# Nanobody substitutions against a CSD domain-containing protein

A tryptophan on a β-strand marks this site on the target, a CSD (cold-shock domain) containing protein. Several phenylalanines share the sheet with it, and the surrounding loops carry lysines and acidic residues.

Target sequence: MPSGLVKWFSNTKGFGFISPDEGGEDIFAHFSAISIDGYKTLKGGQKVEFELSEGPKGLFAANIKPDKESDDEQQLN

Starting nanobody (VHH): QLQLVESGGGLVQAGGSMRLSCAASRNPSWLEWGWHRQAPGKQRELVAKIGLERTEYADSVKGRFTISRDNTKNTVYLQMNSLKVEDTAVYYCAAYIMSAKKTYWGQGTQVTVSS

Predicted complex (target, then binder):
Amino acid sequence: MPSGLVKWFSNTKGFGFISPDEGGEDIFAHFSAISIDGYKTLKGGQKVEFELSEGPKGLFAANIKPDKESDDEQQLN
Amino acid sequence: QLQLVESGGGLVQAGGSMRLSCAASRNPSWLEWGWHRQAPGKQRELVAKIGLERTEYADSVKGRFTISRDNTKNTVYLQMNSLKVEDTAVYYCAAYIMSAKKTYWGQGTQVTVSS
């Protein structure tokens, strides 16, 4: 499953980009593709796993899953 | 970084047609293209833009110029018809990379329209 770091995400616009760990093109991330109930945002530097898809405008991520360690670590302590 | 190379400029008679091309050195996703021009002693101005959602033209070129793109070749085109002497300028290709929030420019190509 592809993984990467969120390059930036705009809560106002509802989208951002992921820098893939393997390198290559940045990948579009729309808030509607985030696969976590009640948590439909991303933050720059956040680790994510995702499904890679290609559309007419470019690469986009589907089924985006934030890394629970980076996200839950702050909440558990 | 991203490099843009324009081609297709030159000398053309008024009323004639010319097609400019601009090729990108890489195949970036989520790219918006633009053509700008700068006549001697004037500011650089937008001529045409083909974005992710819409295409825009300067009023002075509407109906005469057409911007198009071929994503399989990483290339944008400007078809210029019914050319006028006032279209004489250096034409610059521009590419806006959404993920980088940055605009890249070509070196420009001269278009000269003679009467």
């Amino acid at each position: 499953m592809p993984s990467g770091l969120v390059k930036w995400f705009s809560n106002t616009k509802g989208f951002g980009f992921i820098s893939p760990d393997e390198g290559g093109e940045d990948i579009f991330a729309h808030f509607s593709a985030i696969s976590i109930d009640g948590y439909k945002t991303l933050k720059g530097g956040q680790k994510v796993e995702f499904e890679l898809s290609e559309g007419p405008k470019g690469l986009f991520a589907a089924n985006i899953k934030p890394d629970k360690e980076s996200d839950d670590e702050q909440q558990l302590n | 970084q991203l490099q843009l190379v324009e081609s297709g400029g030159g000398l053309v008679q008024a009323g004639g047609s010319m097609r400019l091309s601009c090729a990108a050195s890489r195949n970036p996703s989520w790219l918006e293209w633009g053509w700008h021009r700068q006549a001697p002693g004037k500011q650089r101005e937008l001529v045409a833009k083909i974005g992710l959602e819409r295409t825009e033209y300067a009023d002075s070129v509407k109906g005469r110029f057409t911007i198009s793109r071929d994503n399989t070749k990483n290339t944008v085109y400007l078809q210029m018809n019914s050319l006028k002497v006032e279209d004489t300028a250096v034409y610059y290709c521009a590419a806006y990379i959404m993920s980088a929030k940055k605009t890249y420019w070509g070196q420009g190509t001269q278009v000269t329209v003679s009467s």

All structures here are computational predictions, and the outcomes are calculated from their interfaces rather than measured. Each design alters the template, meaning the best nanobody so far, and is compared with it. Numbering runs sequentially along each chain and follows no antibody scheme.

## Design 1: p.Leu31Val

Leu31, in the nanobody's CDR1, has no consistent contact with the target. With valine in its place, predicted affinity is much higher, and this design becomes the template. Val31 makes no steady contact either, so the contacts do not explain the gain. The smaller, β-branched side chain may help seat the loop that carries neighbouring Trp30.

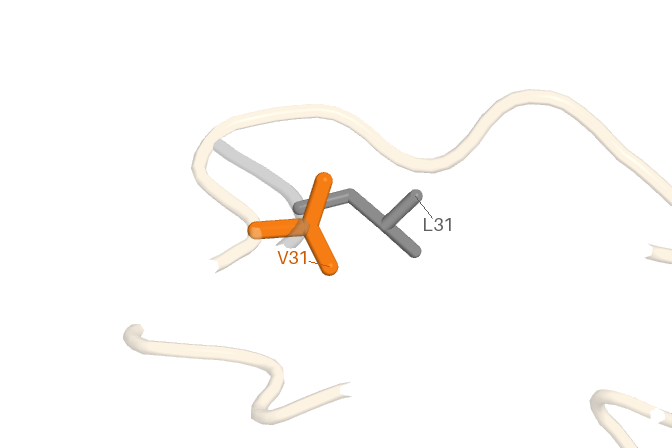
Close-up of p.Leu31Val, with the old side chain gray and the new one orange; target residues, blue in other close-ups, are too distant to appear. Each close-up shows one of several predicted models, with close polar atoms joined by dashes; the discussion ignores those that don't recur across predictions.

## Design 2: p.Gly51Phe

Phenylalanine replaces Gly51, a CDR2 residue with no steady partner on the target. The modelled interaction gets weaker, and the template stands. Phe51 rests against target Lys57, while the nanobody's Leu52 picks up target Pro56. With these neighbours, the ring seems to settle at the edge of the site, where packing may not repay the cost of fitting it in.

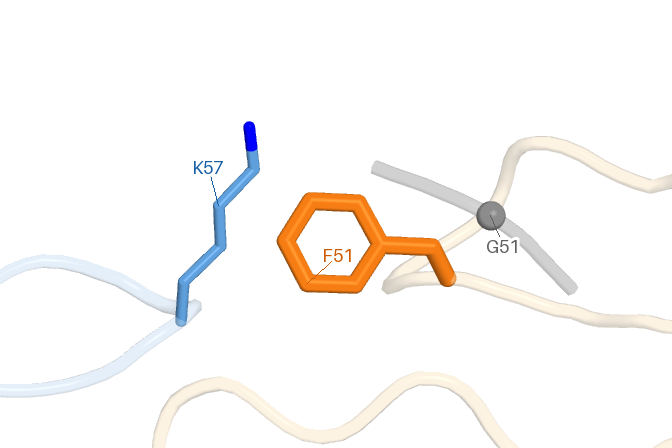
The p.Gly51Phe substitution beside target Lys57.

## Design 3: p.Trp30Tyr

Trp30 in CDR1 lies against target Phe17, Phe28, Lys57, Gly58 and Leu59. It shares a main-chain hydrogen bond with that lysine and also bonds to the leucine's backbone. Changing it to tyrosine makes the modelled interface deteriorate sharply, and tryptophan stays. No reliable pose emerges. In this template, the smaller ring may leave too little packing to hold the nanobody in place.

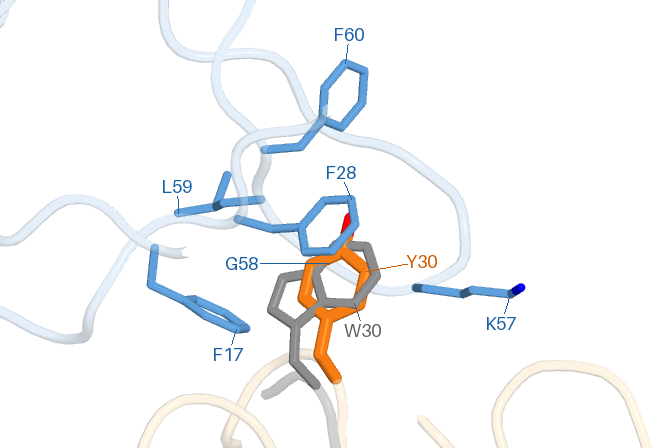
The p.Trp30Tyr substitution with target Phe17, Phe28, Lys57, Gly58, Leu59 and Phe60.

## Design 4: p.Trp30Lys

The same tryptophan, spanning the target's phenylalanines and its Lys57 to Leu59 stretch, now becomes lysine. Predicted affinity is far lower, so the design is set aside. Its placement is too uncertain to assign contacts. A flexible, charged chain is probably a poor substitute for a flat ring on this nonpolar surface.

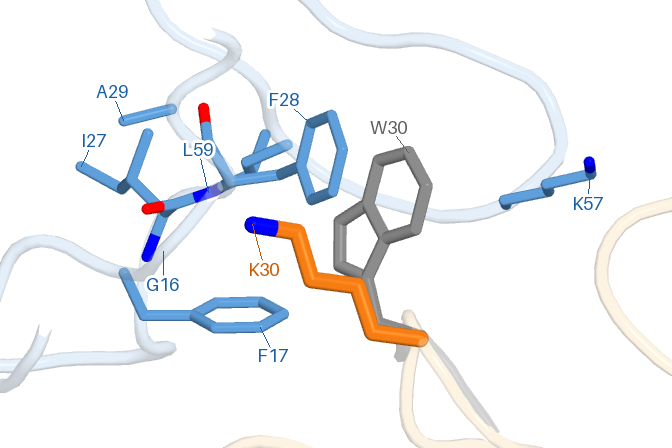
The p.Trp30Lys variant laid onto the template's pose, near target Phe17, Phe28, Lys57 and Leu59.

## Design 5: p.Trp30Thr, p.Met98Phe and p.Ser99His

Threonine at position 30 is combined with phenylalanine at 98 and histidine at 99, both in CDR3. In the template, Trp30 covers target Phe17 and Phe28, and Met98 covers target Phe15 and Phe17. Ser99 makes backbone hydrogen bonds to target Lys7 and Trp8, sits against target Phe17 and Asp26, and hydrogen-bonds to that aspartate.

The modelled interaction gets much weaker, and nothing is kept. There is no dependable pose. All three original residues meet target Phe17, so packing around that ring may be disrupted, though no single substitution can be blamed.

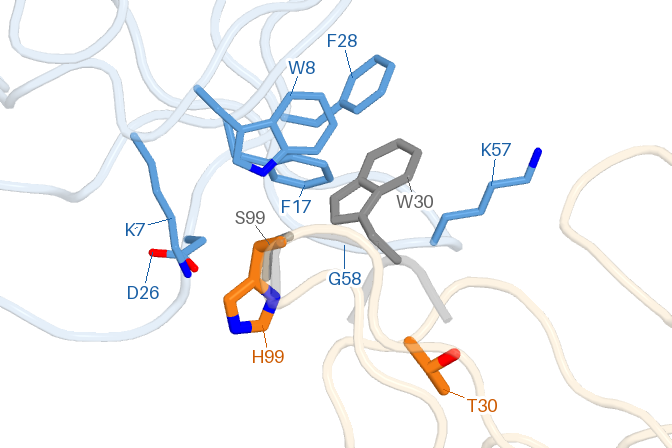
The p.Trp30Thr and p.Ser99His substitutions on the template's pose, with target Lys7, Trp8, Phe17, Asp26 and Phe28.

## Design 6: p.Trp30Val, p.Ser99Glu and p.Lys101Met

Valine replaces Trp30 over the target's phenylalanines, glutamate replaces Ser99 beside target Asp26, and methionine replaces Lys101, which leans on target Trp8. The result is a far lower predicted affinity and an unchanged template. The model cannot place this variant with confidence. Lost ring packing and repulsion between Glu99 and the target's aspartate are both plausible, but their effects cannot be separated.

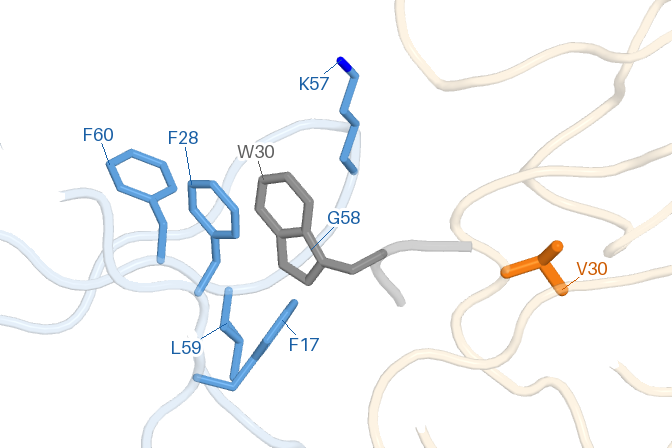
The p.Trp30Val substitution on the template's pose, with target Phe17, Phe28 and Lys57 to Phe60.

## Design 7: p.Ser99Tyr

Here only Ser99 changes, putting tyrosine at the position that hydrogen-bonds to target Lys7, Trp8 and Asp26. The modelled interface deteriorates severely, and serine is retained. No convincing binding arrangement is found. Tyrosine also has a hydroxyl but holds it much farther from the backbone, which suggests that this spot has room only for a short side chain.

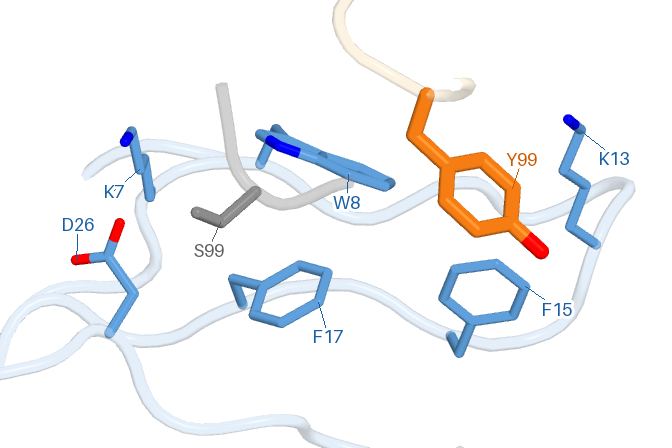
The p.Ser99Tyr variant laid onto the template's pose, among target Lys7, Trp8, Lys13, Phe15, Phe17 and Asp26.

## Design 8: p.Ser29Val, p.Ser99Leu and p.Ala100Glu

Ser29 and Ser99, which hydrogen-bond to target Glu25 and Asp26 respectively, become valine and leucine. Ala100, which only grazes target Lys7, becomes glutamate. Predicted affinity is much lower, and the template carries on. The pose is unresolved. Exchanging hydroxyls for hydrocarbon beside the target's carboxylates probably costs hydrogen bonds, although each substitution's share is unknown.

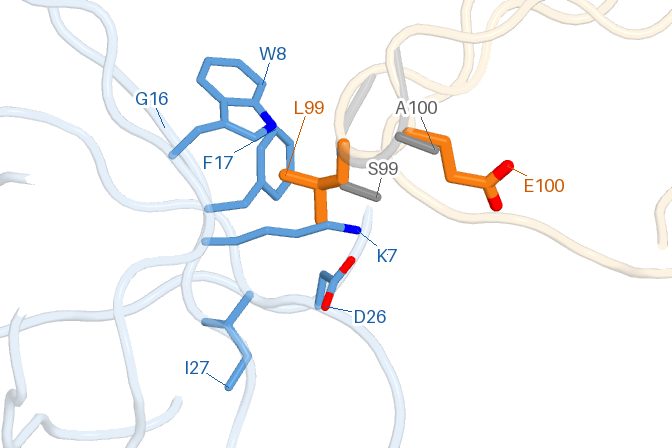
The p.Ser99Leu and p.Ala100Glu substitutions on the template's pose, near target Lys7, Trp8, Phe17 and Asp26.

## Design 9: p.Ser99Arg

Arginine takes the place of Ser99, against target Phe17 and Asp26. This makes the modelled interaction far weaker, and it is not adopted. The nanobody shifts on the target. Arg99 still touches both residues and keeps the backbone bond to target Trp8, but the hydrogen bonds to target Asp26 and Lys7 are gone. Its positive charge ends up near that lysine, so repulsion and excess length are the likely causes.

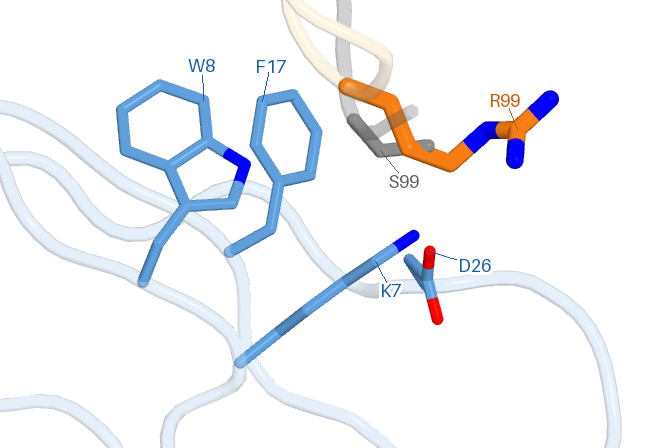
The p.Ser99Arg substitution with target Lys7, Trp8, Phe17 and Asp26.

## Design 10: p.Leu52Asp, p.Glu53Tyr and p.Ala100Tyr

CDR2 holds target Lys57 through a backbone hydrogen bond from Leu52 and a salt bridge from Glu53. These become aspartate and tyrosine, while Ala100, at the fringe of target Lys7, also becomes tyrosine. The modelled interface deteriorates greatly, and all three are dropped. Without a trustworthy pose, the cause stays open. Candidates include a charge at position 52, loss of the salt bridge and crowding at 100.

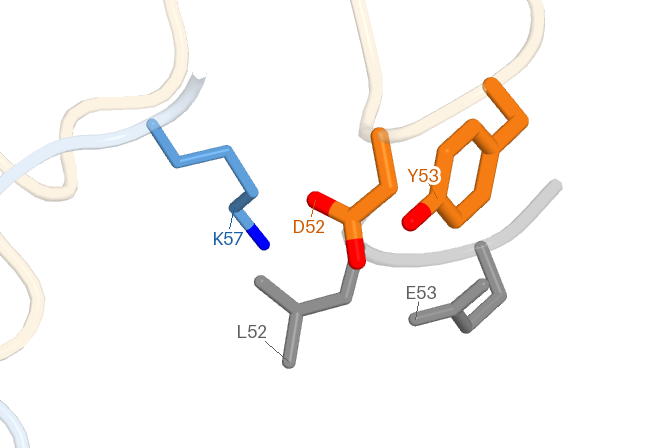
The p.Leu52Asp and p.Glu53Tyr substitutions beside target Lys57.

## Design 11: p.Gly51Phe, p.Leu52Met and p.Tyr96Lys

Gly51 and CDR3's Tyr96, neither in steady contact with the target, become phenylalanine and lysine. Leu52, with its backbone bond to target Lys57, becomes methionine. The modelled interaction gets stronger, and all three substitutions join Val31 in the template.

Phe51 now lies against target Phe15 and Phe28, and Met52 against target Phe28 and Lys57. Met98 gains a backbone hydrogen bond to target Trp8, while Lys96 has no regular partner. Since Phe51 alone is unfavorable in design 2, its setting appears to matter. Flexible methionine may let the ring reach the aromatic face, but an indirect effect of Lys96 is also possible.

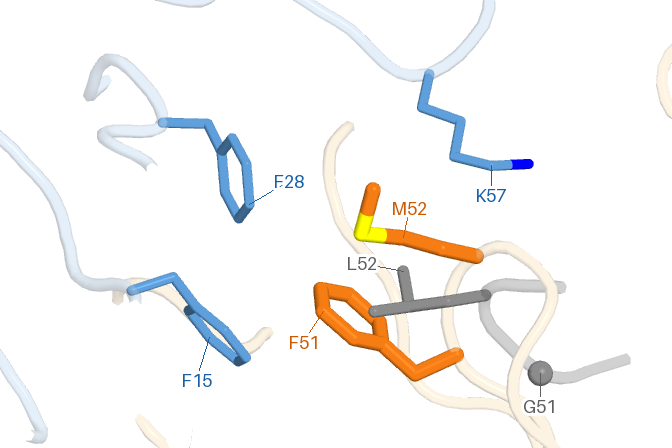
The p.Leu52Met and p.Gly51Phe substitutions with target Phe15, Phe28 and Lys57.

## Design 12: p.Trp30Gln, p.Met52Ser and p.Met98Ile

Trp30, Met52 and Met98, which between them cover target Phe15, Phe17, Phe28 and Lys57, change to glutamine, serine and isoleucine. Predicted affinity is far lower than for the template, which is kept. The prediction settles on no clear pose. Smaller polar groups at 30 and 52 and a branched chain at 98 probably combine to spoil the nonpolar packing.

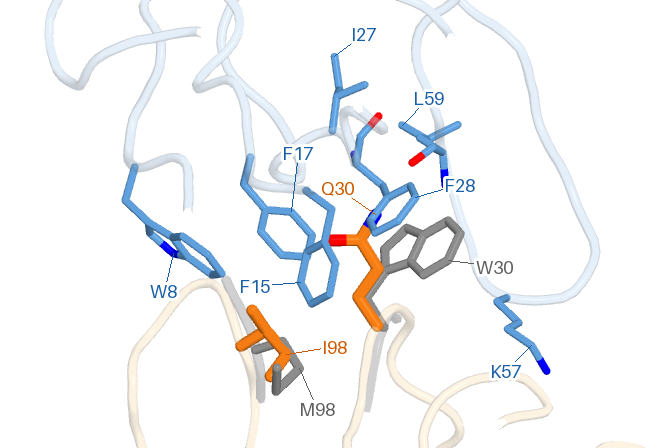
The p.Trp30Gln and p.Met98Ile substitutions on the template's pose, with target Trp8, Phe15, Phe17, Phe28 and Lys57.

## Design 13: p.Arg54Asp

Aspartate reverses the charge of Arg54, a CDR2 residue that just brushes target Lys13 and His30. Predicted affinity is essentially unchanged, and the template keeps arginine. Asp54 forms no lasting contact, even with the target's lysine, suggesting that this position is too peripheral for its charge to matter much.

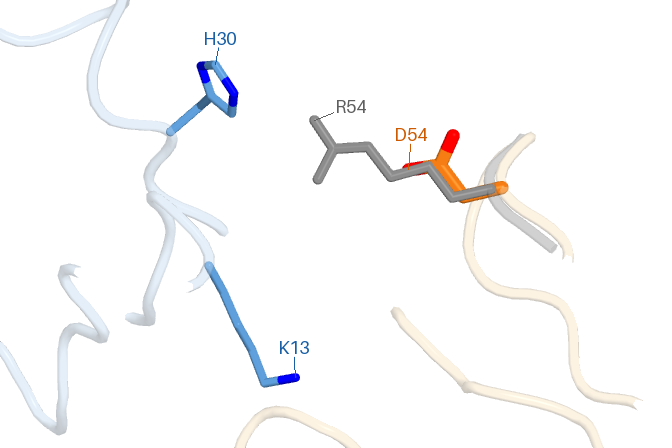
The p.Arg54Asp substitution with target Lys13 and His30.

## Design 14: p.Trp30Tyr

Tyrosine again replaces Trp30, which in the present template still contacts target Phe17, Phe28 and Lys57 to Leu59. The modelled interaction stays about as strong, and the template is left as it is.

Tyr30 touches the same residues and hydrogen-bonds to the backbone of target Gly58 and Leu59, while Glu53 regains its salbridge partner, target Lys57. The contrast with design 3 points to the substitutions from design 11, whose added packing may steady the complex enough to tolerate a smaller ring.

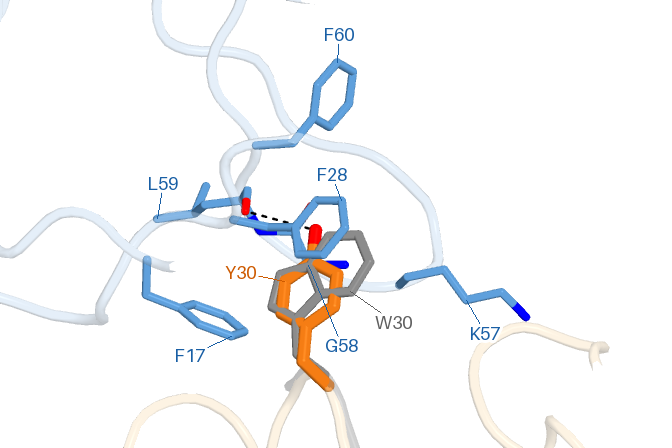
The p.Trp30Tyr substitution among target Phe17, Phe28, Lys57, Gly58, Leu59 and Phe60.

## Design 15: p.Phe51Leu

Phe51, resting on target Phe15 and Phe28, is exchanged for leucine. The modelled interface deteriorates steeply, so phenylalanine remains. Leu51 scarcely reaches target Phe15, and Met98 loses its backbone bond to target Trp8. A salt bridge from Glu53 to target Lys57 returns but does not compensate. Hydrophobicity alone seems insufficient here, and the ring's reach and flat face probably matter.

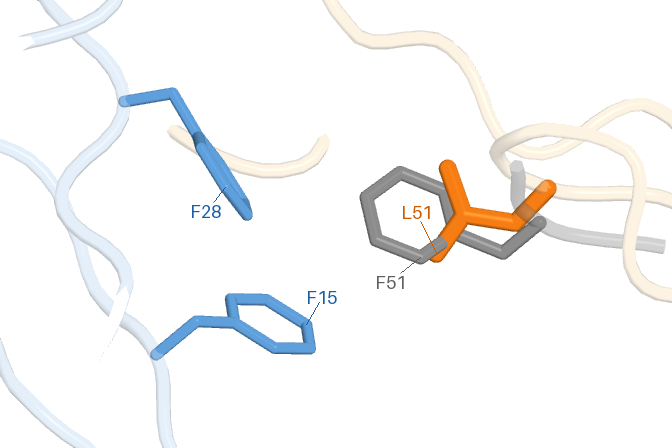
The p.Phe51Leu substitution with target Phe15 and Phe28.

## Design 16: p.Ser29Arg, p.Ser99Arg and p.Lys101Asn

Arginines replace Ser29 and Ser99, the partners of target Glu25 and Asp26, and asparagine replaces Lys101 on target Trp8. The modelled interaction becomes much weaker, and the template holds. No credible pose is obtained. Arg99 is very costly by itself in design 9 and may account for the loss, leaving the effects of the other two unknown.

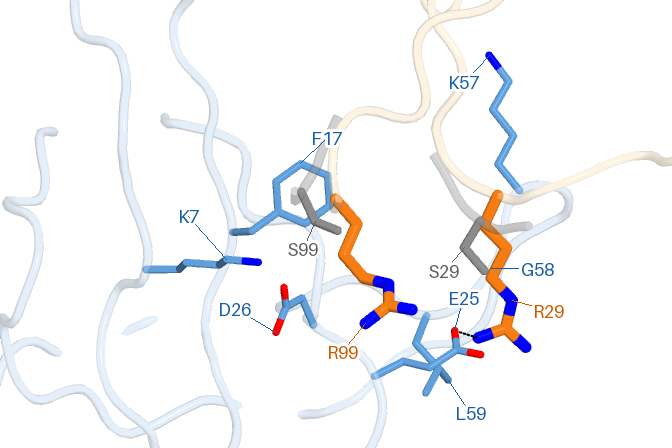
The p.Ser99Arg and p.Ser29Arg substitutions on the template's pose, near target Lys7, Phe17, Glu25, Asp26 and Lys57.

## What the predictions favor

The best design overall is design 11, which carries p.Leu31Val, p.Gly51Phe, p.Leu52Met and p.Tyr96Lys. Its predicted affinity is much higher than that of the starting nanobody, and its interface is modelled with moderate confidence.

Its sequence: QLQLVESGGGLVQAGGSMRLSCAASRNPSWVEWGWHRQAPGKQRELVAKIFMERTEYADSVKGRFTISRDNTKNTVYLQMNSLKVEDTAVYYCAAKIMSAKKTYWGQGTQVTVSS

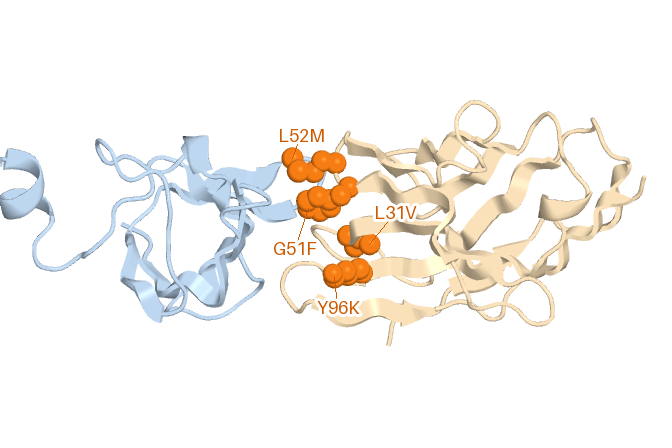
The whole final complex, with the target pale blue, the nanobody pale orange and side chains that differ from the start as orange spheres.

The predictions favor a binder that covers target Phe15, Phe17 and Phe28 with aromatic rings and flexible nonpolar chains. Nanobody position 30 suits tryptophan, with tyrosine comparable only in the later template. Position 51 favors phenylalanine over leucine, but the ring's benefit appears only alongside Met52 and Lys96. Methionines at 52 and 98 complete the cover, though neither is tested alone. Away from direct contact, valine is strongly preferred to leucine at 31, while position 54 accepts either charge.

At the polar rim, the models favor a small serine at 99, hydrogen-bonded to target Asp26 and through its backbone to target Lys7 and Trp8. Ser29 on target Glu25 and Lys101 on target Trp8 appear to support it, although they change only in combinations. The clearest things to avoid are bulky residues at 99, even one opposite in charge to the target's aspartate, and nonaromatic residues at 30.